Researcher: The target is bacterial N5-carboxyaminoimidazole ribonucleotide mutase.

Target sequence: MSDTSAPRVGIIMGSLSDWETMQNASATLEALGVACETKVVSAHRTPDLLFDYAAKAESRGLEVIIAGAGGAAHLPGMCAAKTLLPVLGVPVESKVLRGVDSLLSIVQMPAGVPVATFAIGKAGAINAALFAAQILARRDPAVRAALARHRDDQTRSVLDRPDPRGTSS

Starting minibinder: LTMLEKELIVLTFEIRVLSLGANSDDVTYEEIEKGAEGMKKIVEELFNEEEAEILKETLDKVVDQFDWQLNFLKEIRGE

The predicted pose of the binder on its target:
């Protein structure tokens, strides 16, 4: 029995302005054939929605949550406090402080409730998605094969590059 | 001061406050809130009006996170 629309990874973010960054996570998972869902949940304006999302995530079939936040927002930490699922934090670029404030808010967690924290911006969103896929691949051979193909495709694009000097004169 | 030096002043405050909140040191919410108000005045002096408004909002969020961390630690300790 399969449910091709059932998400395995939840991608949450604090506002629509985070989507430009966080769409890179969903695109990466989609390319790997990993079903995901995306949702805007404001830690400041809809904290009950965030807590309900986190508390029900595992029973809904989610295996990993990727949480993006810009500025000094602690959406990923609040999520991690309410679930045993791995929470992967993506610092979104902010004005003035360029996402370093985001990074500090996400990584500075009290002992006992970790958030795995990735690079600021697009690179972090991509790598969080790849890490989520790595978690799934531990027990899912199809995801493992997709990750292997992803890495092989990256290698092939380098090997298909002709000699930059051409045939030397 | 260069733009990077100005940014580090704000980031150093954030690092200090959030480290205190994560470790439940003997610093009160009132002390942190007072420090943030002082930082808002420094921010108004160092940055243009638009940037200062953004950073003052950031400082409010840092205080909110400290408060959340403090209450979270009390919760897991059974208080």
């Amino acid at each position: 029995m399969s449910d091709t629309s059932a998400p395995r990874v939840g991608i949450i973010m604090g506002s629509l302005s985070d989507w430009e960054t966080m769409q890179n996570a969903s695109a990466t998972l989609e390319a790997l054939g990993v079903a995901c869902e995306t949702k805007v949940v404001s830690a400041h304006r809809t904290p009950d929605l965030l807590f309900d999302y986190a508390a029900k995530a595992e029973s809904r079939g989610l295996e990993v949550i990727i949480a993006g936040a810009g500025g000094a927002a602690h959406l990923p930490g609040m999520c991690a406090a309410k679930t045993l699922l791995p929470v992967l934090g993506v610092p979104v670029e902010s004005k003035v402080l360029r996402g370093v404030d985001s990074l500090l808010s996400i990584v500075q967690m009290p002992a006992g409730v970790p958030v795995a924290t990735f690079a600021i911006g697009k690179a972090g969103a991509i790598n969080a998605a790849l890490f989520a896929a790595q978690i799934l691949a531990r027990r899912d051979p199809a995801v493992r094969a997709a990750l292997a193909r992803h890495r092989d495709d990256q290698t092939r694009s380098v090997l298909d590059r002709p000699d930059p000097r051409g045939t030397s004169s | 001061l260069t733009m990077l030096e100005k940014e580090l002043i704000v980031l150093t405050f954030e690092i200090r406050v959030l480290s205190l909140g994560a470790n439940s040191d003997d610093v009160t919410y009132e002390e942190i809130e007072k420090g943030a108000e002082g930082m808002k005045k420094i921010v108004e002096e160092l940055f243009n009006e638009e940037e200062a408004e953004i950073l003052k909002e950031t400082l409010d969020k840092v205080v909110d996170q400290f408060d959340w961390q403090l209450n979270f630690l009390k919760e897991i300790r059974g208080e």

Modeller: All structures and binding outcomes here are predictions, with no measurements behind them.

Researcher: Is binding to the target lower or higher after I15V/W68A?

Modeller: Lower, by prediction, so the starting design remains the incumbent. There, binder Ile15 rests against target Leu104, and binder Trp68 covers target His74, Gly77, Met78 and Ala81. The mutant cannot be placed reliably. Losing the broad indole ring is a plausible cause, but both replacements remove nonpolar surface.

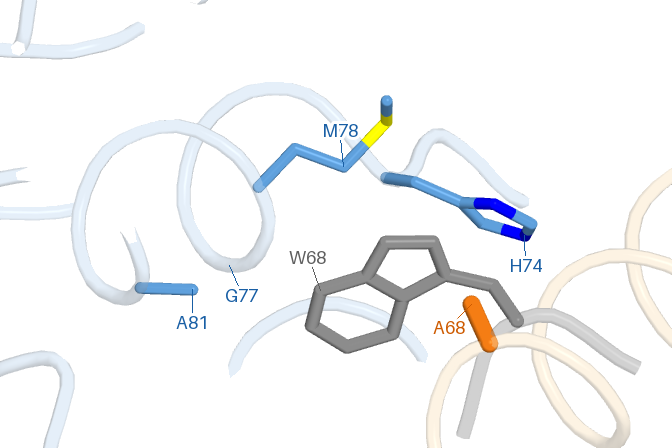
W68A is shown with the old side chain gray, the new one orange, and target His74, Gly77, Met78 and Ala81 blue. Each close-up shows one of several predicted models, with close polar atoms joined by dashes; some don't hold up in repeat predictions, and the text doesn't count them.

Researcher: Is the I15N/K61D mutant a stronger binder than the incumbent?

Modeller: Yes, it is predicted to be stronger, and both replacements carry forward. On binder helix 1, Asn15 keeps the contact with target Leu104 and adds a hydrogen bond to target Gln108, which isoleucine's side chain cannot make. On helix 3, Asp61 meets target Ala72 as lysine does. The new bond may help, though its effect cannot be separated from the charge reversal.

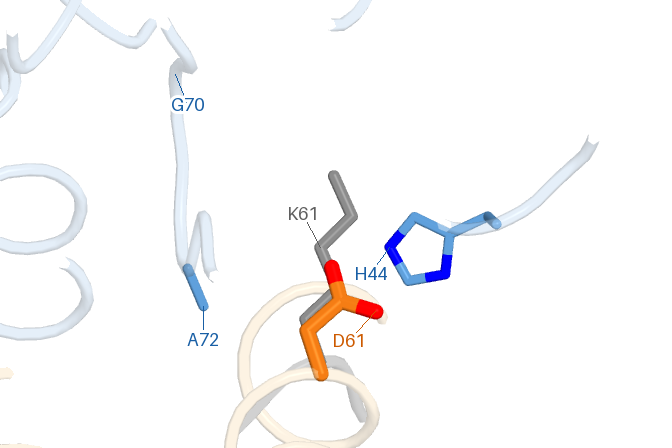
K61D is shown beside target His44, Gly70 and Ala72.

Researcher: Suppose S19T/E51V is introduced. Is binding predicted to drop?

Modeller: Yes, it is predicted to drop sharply. In the incumbent, Ser19 only grazes target Gln108, while Glu51 lies against target Val96. The mutant has no dependable bound arrangement, so contacts cannot settle the cause. Valine's low helix propensity might disturb binder helix 3, but the threonine could also contribute.

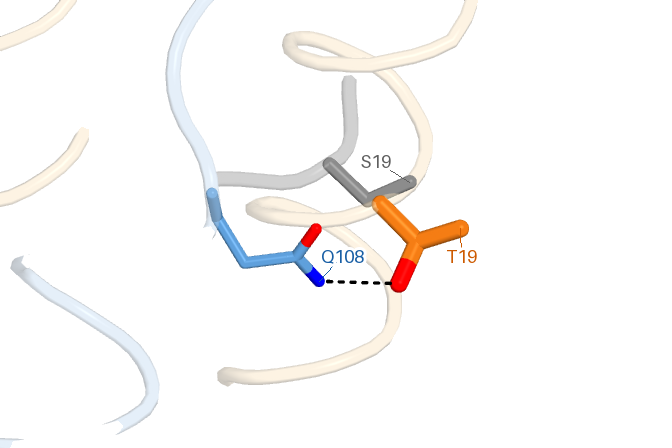
S19T is shown near target Gln108.

Researcher: Does the Q65N mutant bind more tightly than the incumbent?

Modeller: No, less tightly in the model. Binder Gln65 contacts target His74 and Ser105, hydrogen bonding to both the backbone and side chain of that serine. Asn65 retains only the His74 contact. Asparagine offers the same amide on a side chain one carbon shorter, so reach appears to matter. Elsewhere, binder Glu14 leaves target Leu104 and sits close to the like charge of target Asp101.

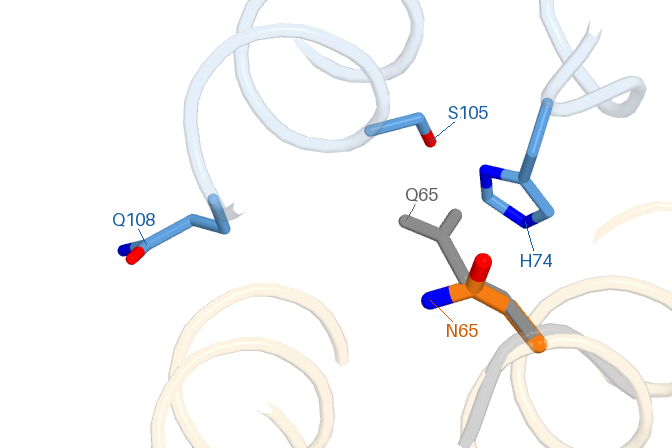
Q65N is shown with target His74, Ser105 and Gln108.

Researcher: Should I prioritize E51P when choosing which binders to make?

Modeller: No, deprioritize it; predicted binding falls steeply. Binder Glu51 leans on target Val96 from helix 3, and with proline there, no trustworthy complex emerges. Proline restricts the backbone and lacks an amide hydrogen, so it may distort the stretch of binder that meets Val96.

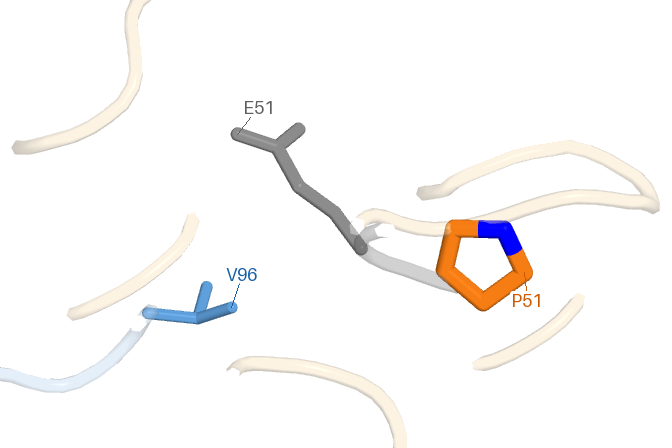
E51P is overlaid on the earlier design's pose beside target Val96.

Researcher: Is binding lower or higher after D64S?

Modeller: Neither; computed binding is essentially the same, and the incumbent keeps Asp64. Aspartate and serine both make only glancing contact with target His74, which suggests that the charge at this peripheral binder position contributes little.

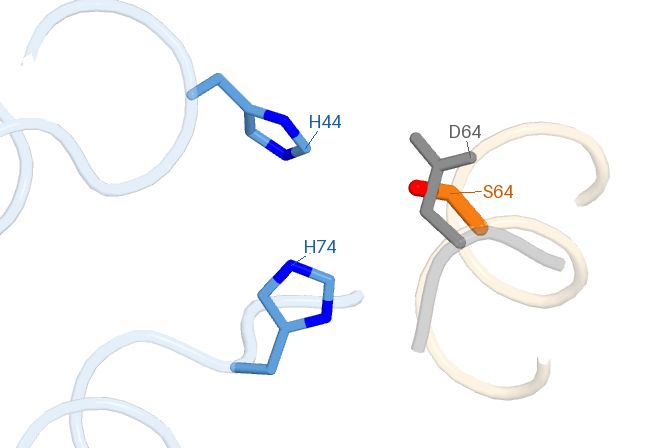
D64S is shown near target His44 and His74.

Researcher: Is the E7Q mutant a stronger binder than the incumbent?

Modeller: Yes, stronger by prediction, and it becomes the incumbent. Binder Gln7 keeps glutamate's contact with target Leu97 and adds a hydrogen bond to the backbone of target Val96. Binder Val10 also settles against Leu97. A neutral amide probably suits this nonpolar loop better than a carboxylate, and it can donate a hydrogen bond as well as accept one.

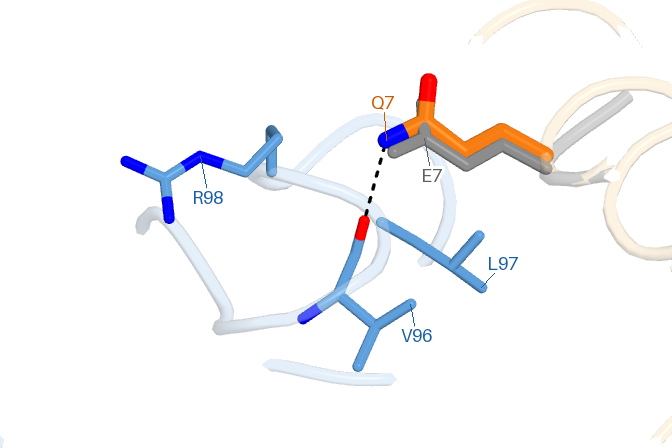
E7Q is shown with target Val96, Leu97 and Arg98.

Researcher: Assume T58Y is introduced. Is binding predicted to drop?

Modeller: Yes, a large drop is predicted. Binder Thr58, on helix 3, lightly brushes target Ala72, Leu97 and Asp101, whereas Tyr58 presses against them. The fuller contact does not explain the loss. One possibility is that the ring crowds a narrow space or shields Asp101 from water.

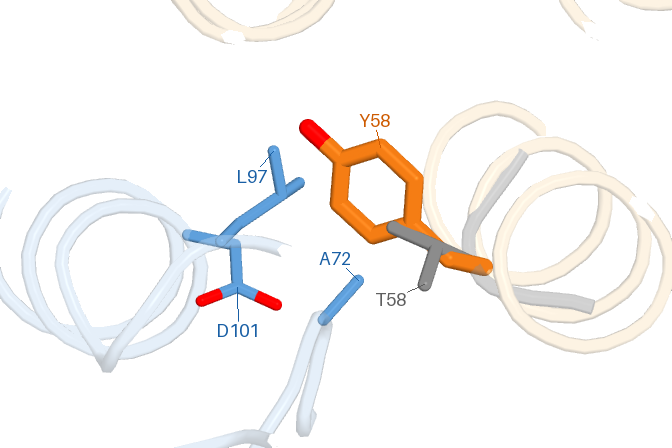
T58Y is shown among target Ala72, Leu97 and Asp101.

Researcher: Does S19D/T58I bind the target more tightly than the incumbent does?

Modeller: No, it is expected to bind less tightly. Before and after, binder position 19 just skims target Gln108, and position 58 skims target Ala72, Leu97 and Asp101. Contacts shift elsewhere: target Leu104 trades binder Leu11 for Leu18, binder Asp61 gains target His44, and binder Trp68 loses target Gly77. These mixed changes give no clear explanation and single out neither replacement.

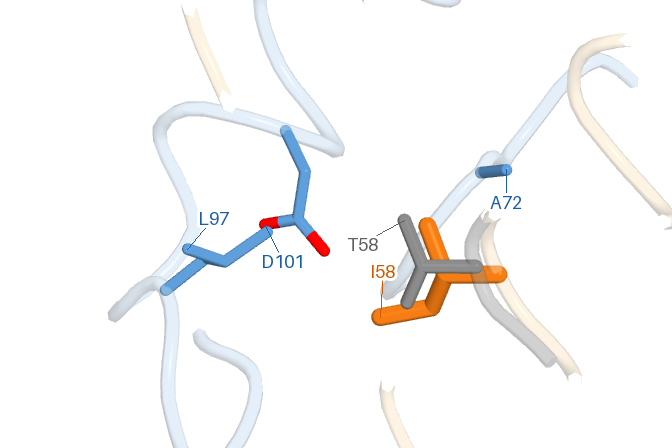
T58I is shown with target Ala72, Leu97 and Asp101.

Researcher: Should F47V/E51M be a priority to make?

Modeller: No, deprioritize it; modelled binding falls a long way. In the incumbent, Phe47 in a loop and Glu51 on helix 3 both nestle against target Val96. The mutant's placement is too uncertain to read contacts from. Shrinking the phenylalanine may strip cover from Val96, although this pair does not isolate that effect.

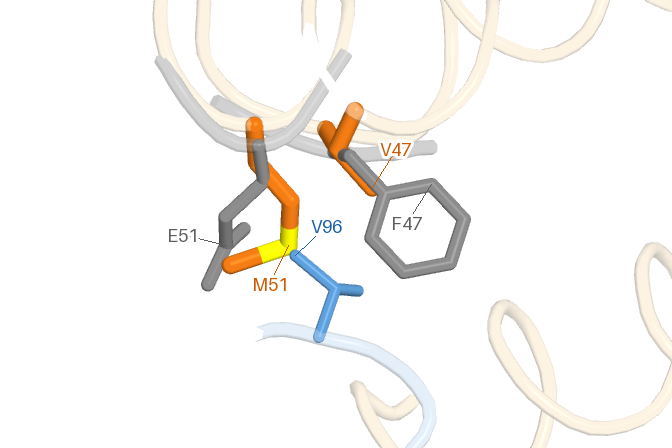
F47V/E51M is shown around target Val96.

Researcher: Is binding lower or higher after E14I?

Modeller: Higher, according to the prediction, so Ile14 joins the incumbent. Binder Glu14 lies against target Asp101 and Leu104, while isoleucine only grazes these and target Leu97. Target Leu104 trades binder Leu11 for Leu18, and binder Trp68 loses target Met109. Since direct contact at position 14 lessens, the benefit probably comes from removing a negative charge beside Asp101.

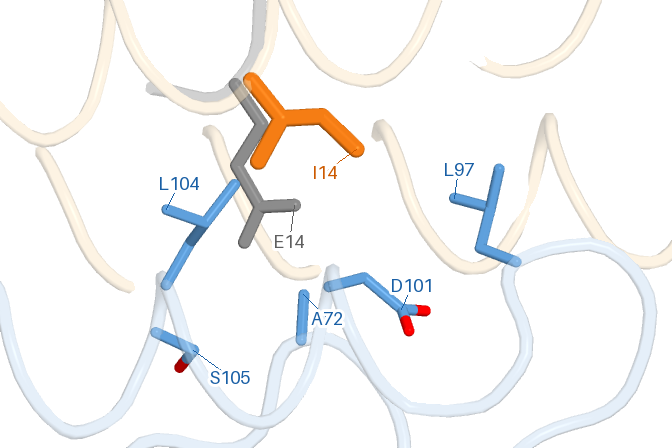
E14I is shown with target Ala72, Leu97, Asp101, Leu104 and Ser105.

Researcher: Is the I14R/A22I mutant a stronger binder than the incumbent?

Modeller: No, it is predicted to be weaker. Binder Arg14 makes fuller contact with target Asp101 than isoleucine does, but no salt bridge appears. Binder Ile22 presses on target Gln108, Met109 and Pro110, which alanine scarcely reaches, and binder Leu18 loses target Ser105. Burying arginine's charge or adding bulk at position 22 could each be costly.

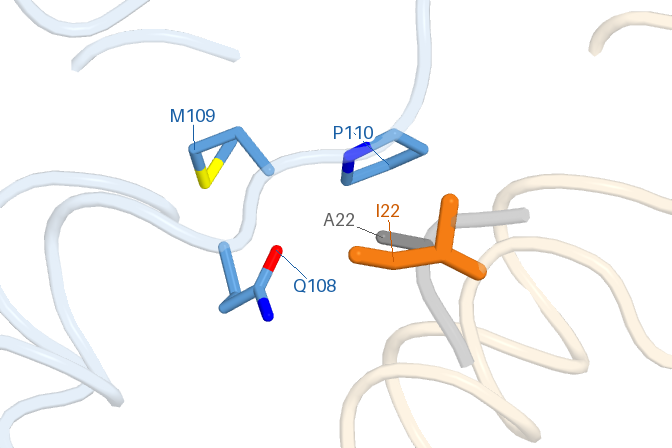
A22I is shown beside target Gln108, Met109 and Pro110.

Researcher: If L11Y/E51M is introduced, is binding predicted to drop?

Modeller: No, it is predicted to stay about level, and the incumbent stands. Binder Leu11 contacts target Leu97, Val100 and Asp101; Tyr11 gives up Asp101 but hydrogen bonds to the Leu97 backbone. Binder Met51 preserves the contact with target Val96. The replacements might offset each other, but helix-friendly methionine looks tolerable here, which casts more suspicion on F47V in the earlier pair.

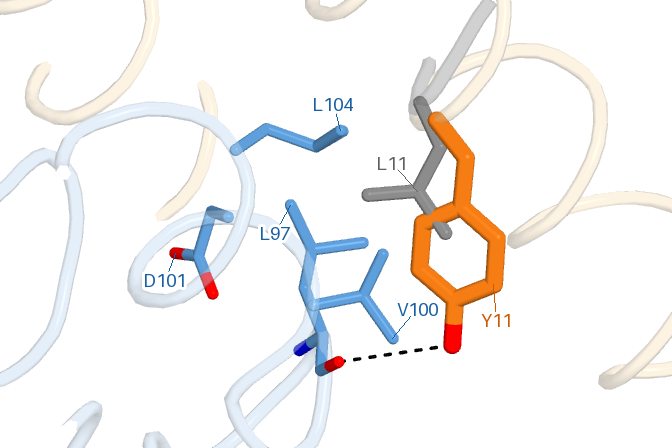
L11Y is shown with target Leu97, Val100, Asp101 and Leu104.

Researcher: Does the F72I/L73R mutant bind more tightly than the incumbent?

Modeller: Yes, more tightly as modelled, and both replacements are kept. Binder Phe72 rests on target Ala81 and Val113, whereas Ile72 only brushes these and target Pro110. Binder Arg73 lies against Pro110, as leucine does. Binder Trp68 also exchanges target Ala81 for Met109. A smaller neighbour may let the tryptophan settle better, and arginine can offer a nonpolar stem with a water-friendly tip, but neither replacement can take sole credit.

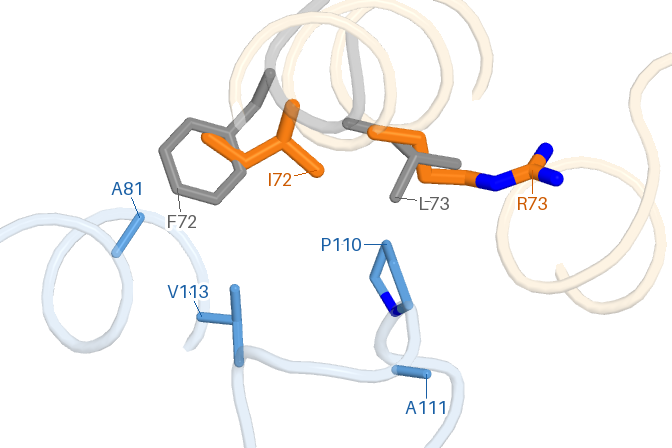
F72I/L73R is shown near target Ala81, Pro110, Ala111 and Val113.

Researcher: Should I put Q7F/W68F high on the list to make?

Modeller: No, move it down; predicted binding falls. Binder Phe7 cannot make glutamine's hydrogen bond to the target Val96 backbone and hardly reaches target Leu97. Binder Phe68 keeps target Gly77 and Met78 but lacks tryptophan's contact with Met109. Despite some gains elsewhere, binder Leu11, Phe47 and Gln65 also lose packing. Either replacement could account for the decline.

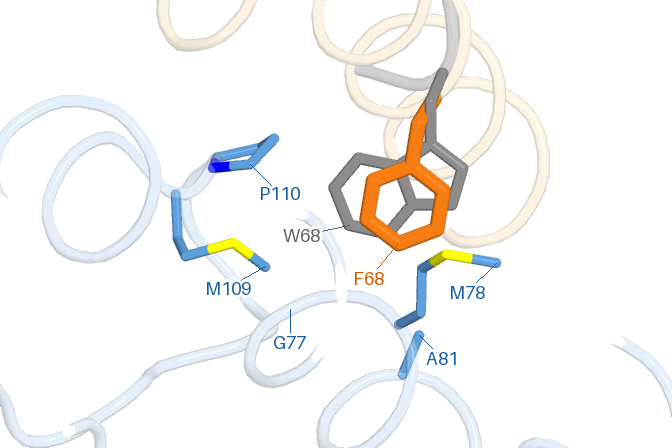
W68F is shown with target Gly77, Met78, Ala81, Met109 and Pro110.

Researcher: Is binding lower or higher after A22M/T58Y?

Modeller: Much lower, by prediction, so neither is kept. Binder Met22 lies against target Gln108 and Met109, which alanine only skims. Binder Thr58 grazes target Ala72 and Asp101, while Tyr58 instead reaches target Gly71 and Ser94 and hydrogen bonds to the backbone of target Lys95. Again, added contacts do not explain the loss. T58Y is the likelier cause, since it fares very poorly alone.

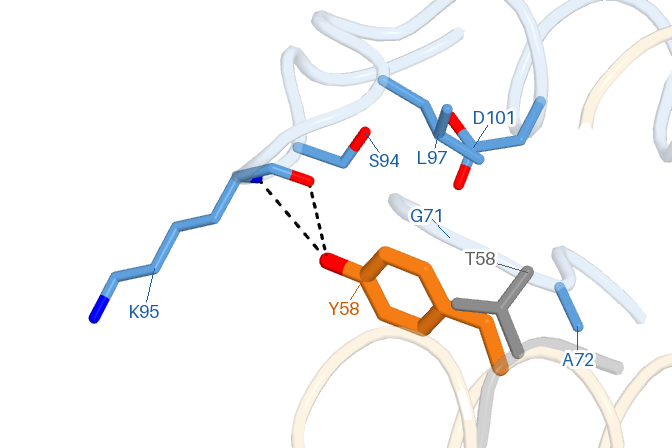
T58Y is shown with target Gly71, Ala72, Ser94, Lys95, Leu97 and Asp101.

Researcher: Which design is best overall?

Modeller: The one carrying E7Q/E14I/I15N/K61D/F72I/L73R. It ranks far above the start in predicted binding, and its interface is modelled with confidence.

Its sequence is: LTMLEKQLIVLTFINRVLSLGANSDDVTYEEIEKGAEGMKKIVEELFNEEEAEILKETLDDVVDQFDWQLNIRKEIRGE

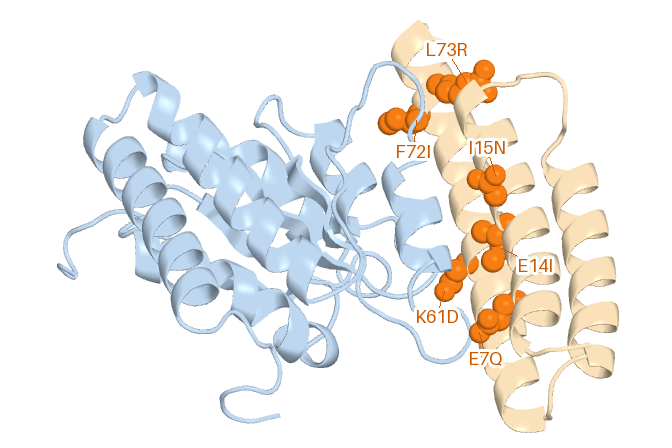
The whole final complex is shown with the target pale blue, the binder pale orange, and side chains that differ from the start as orange spheres.

Researcher: What does this target want from a binder?

Modeller: The predictions favor mostly nonpolar cover for target Val96 and Leu97, supplied by binder Val10, Leu11, Phe47, Ile54 and Leu55, with a neutral amide at position 7 bonding to the target backbone. Binder position 51 appears to need a helix-friendly residue such as glutamate or methionine. Beside target Asp101, uncharged isoleucine is preferred to glutamate at binder position 14.

Around target Ser105 and Gln108, they favor hydrogen-bonding amides of the proper reach: binder Asn15, Gln65 and Gln69, with Leu18 packed alongside. Binder Trp68 supplies a broad ring against target Gly77, Met78 and Met109. Binder Ile72 and Arg73 are supported only as a pair, as are Asn15 and Asp61.

The predictions argue against proline at binder position 51, tyrosine at 58 and a shorter amide at 65. Less directly, paired replacements caution against valine at 51, extra bulk at 22, and shrinking Phe47 or Trp68. Overall, they favor well-placed amides and relief of like charges over simply filling more space.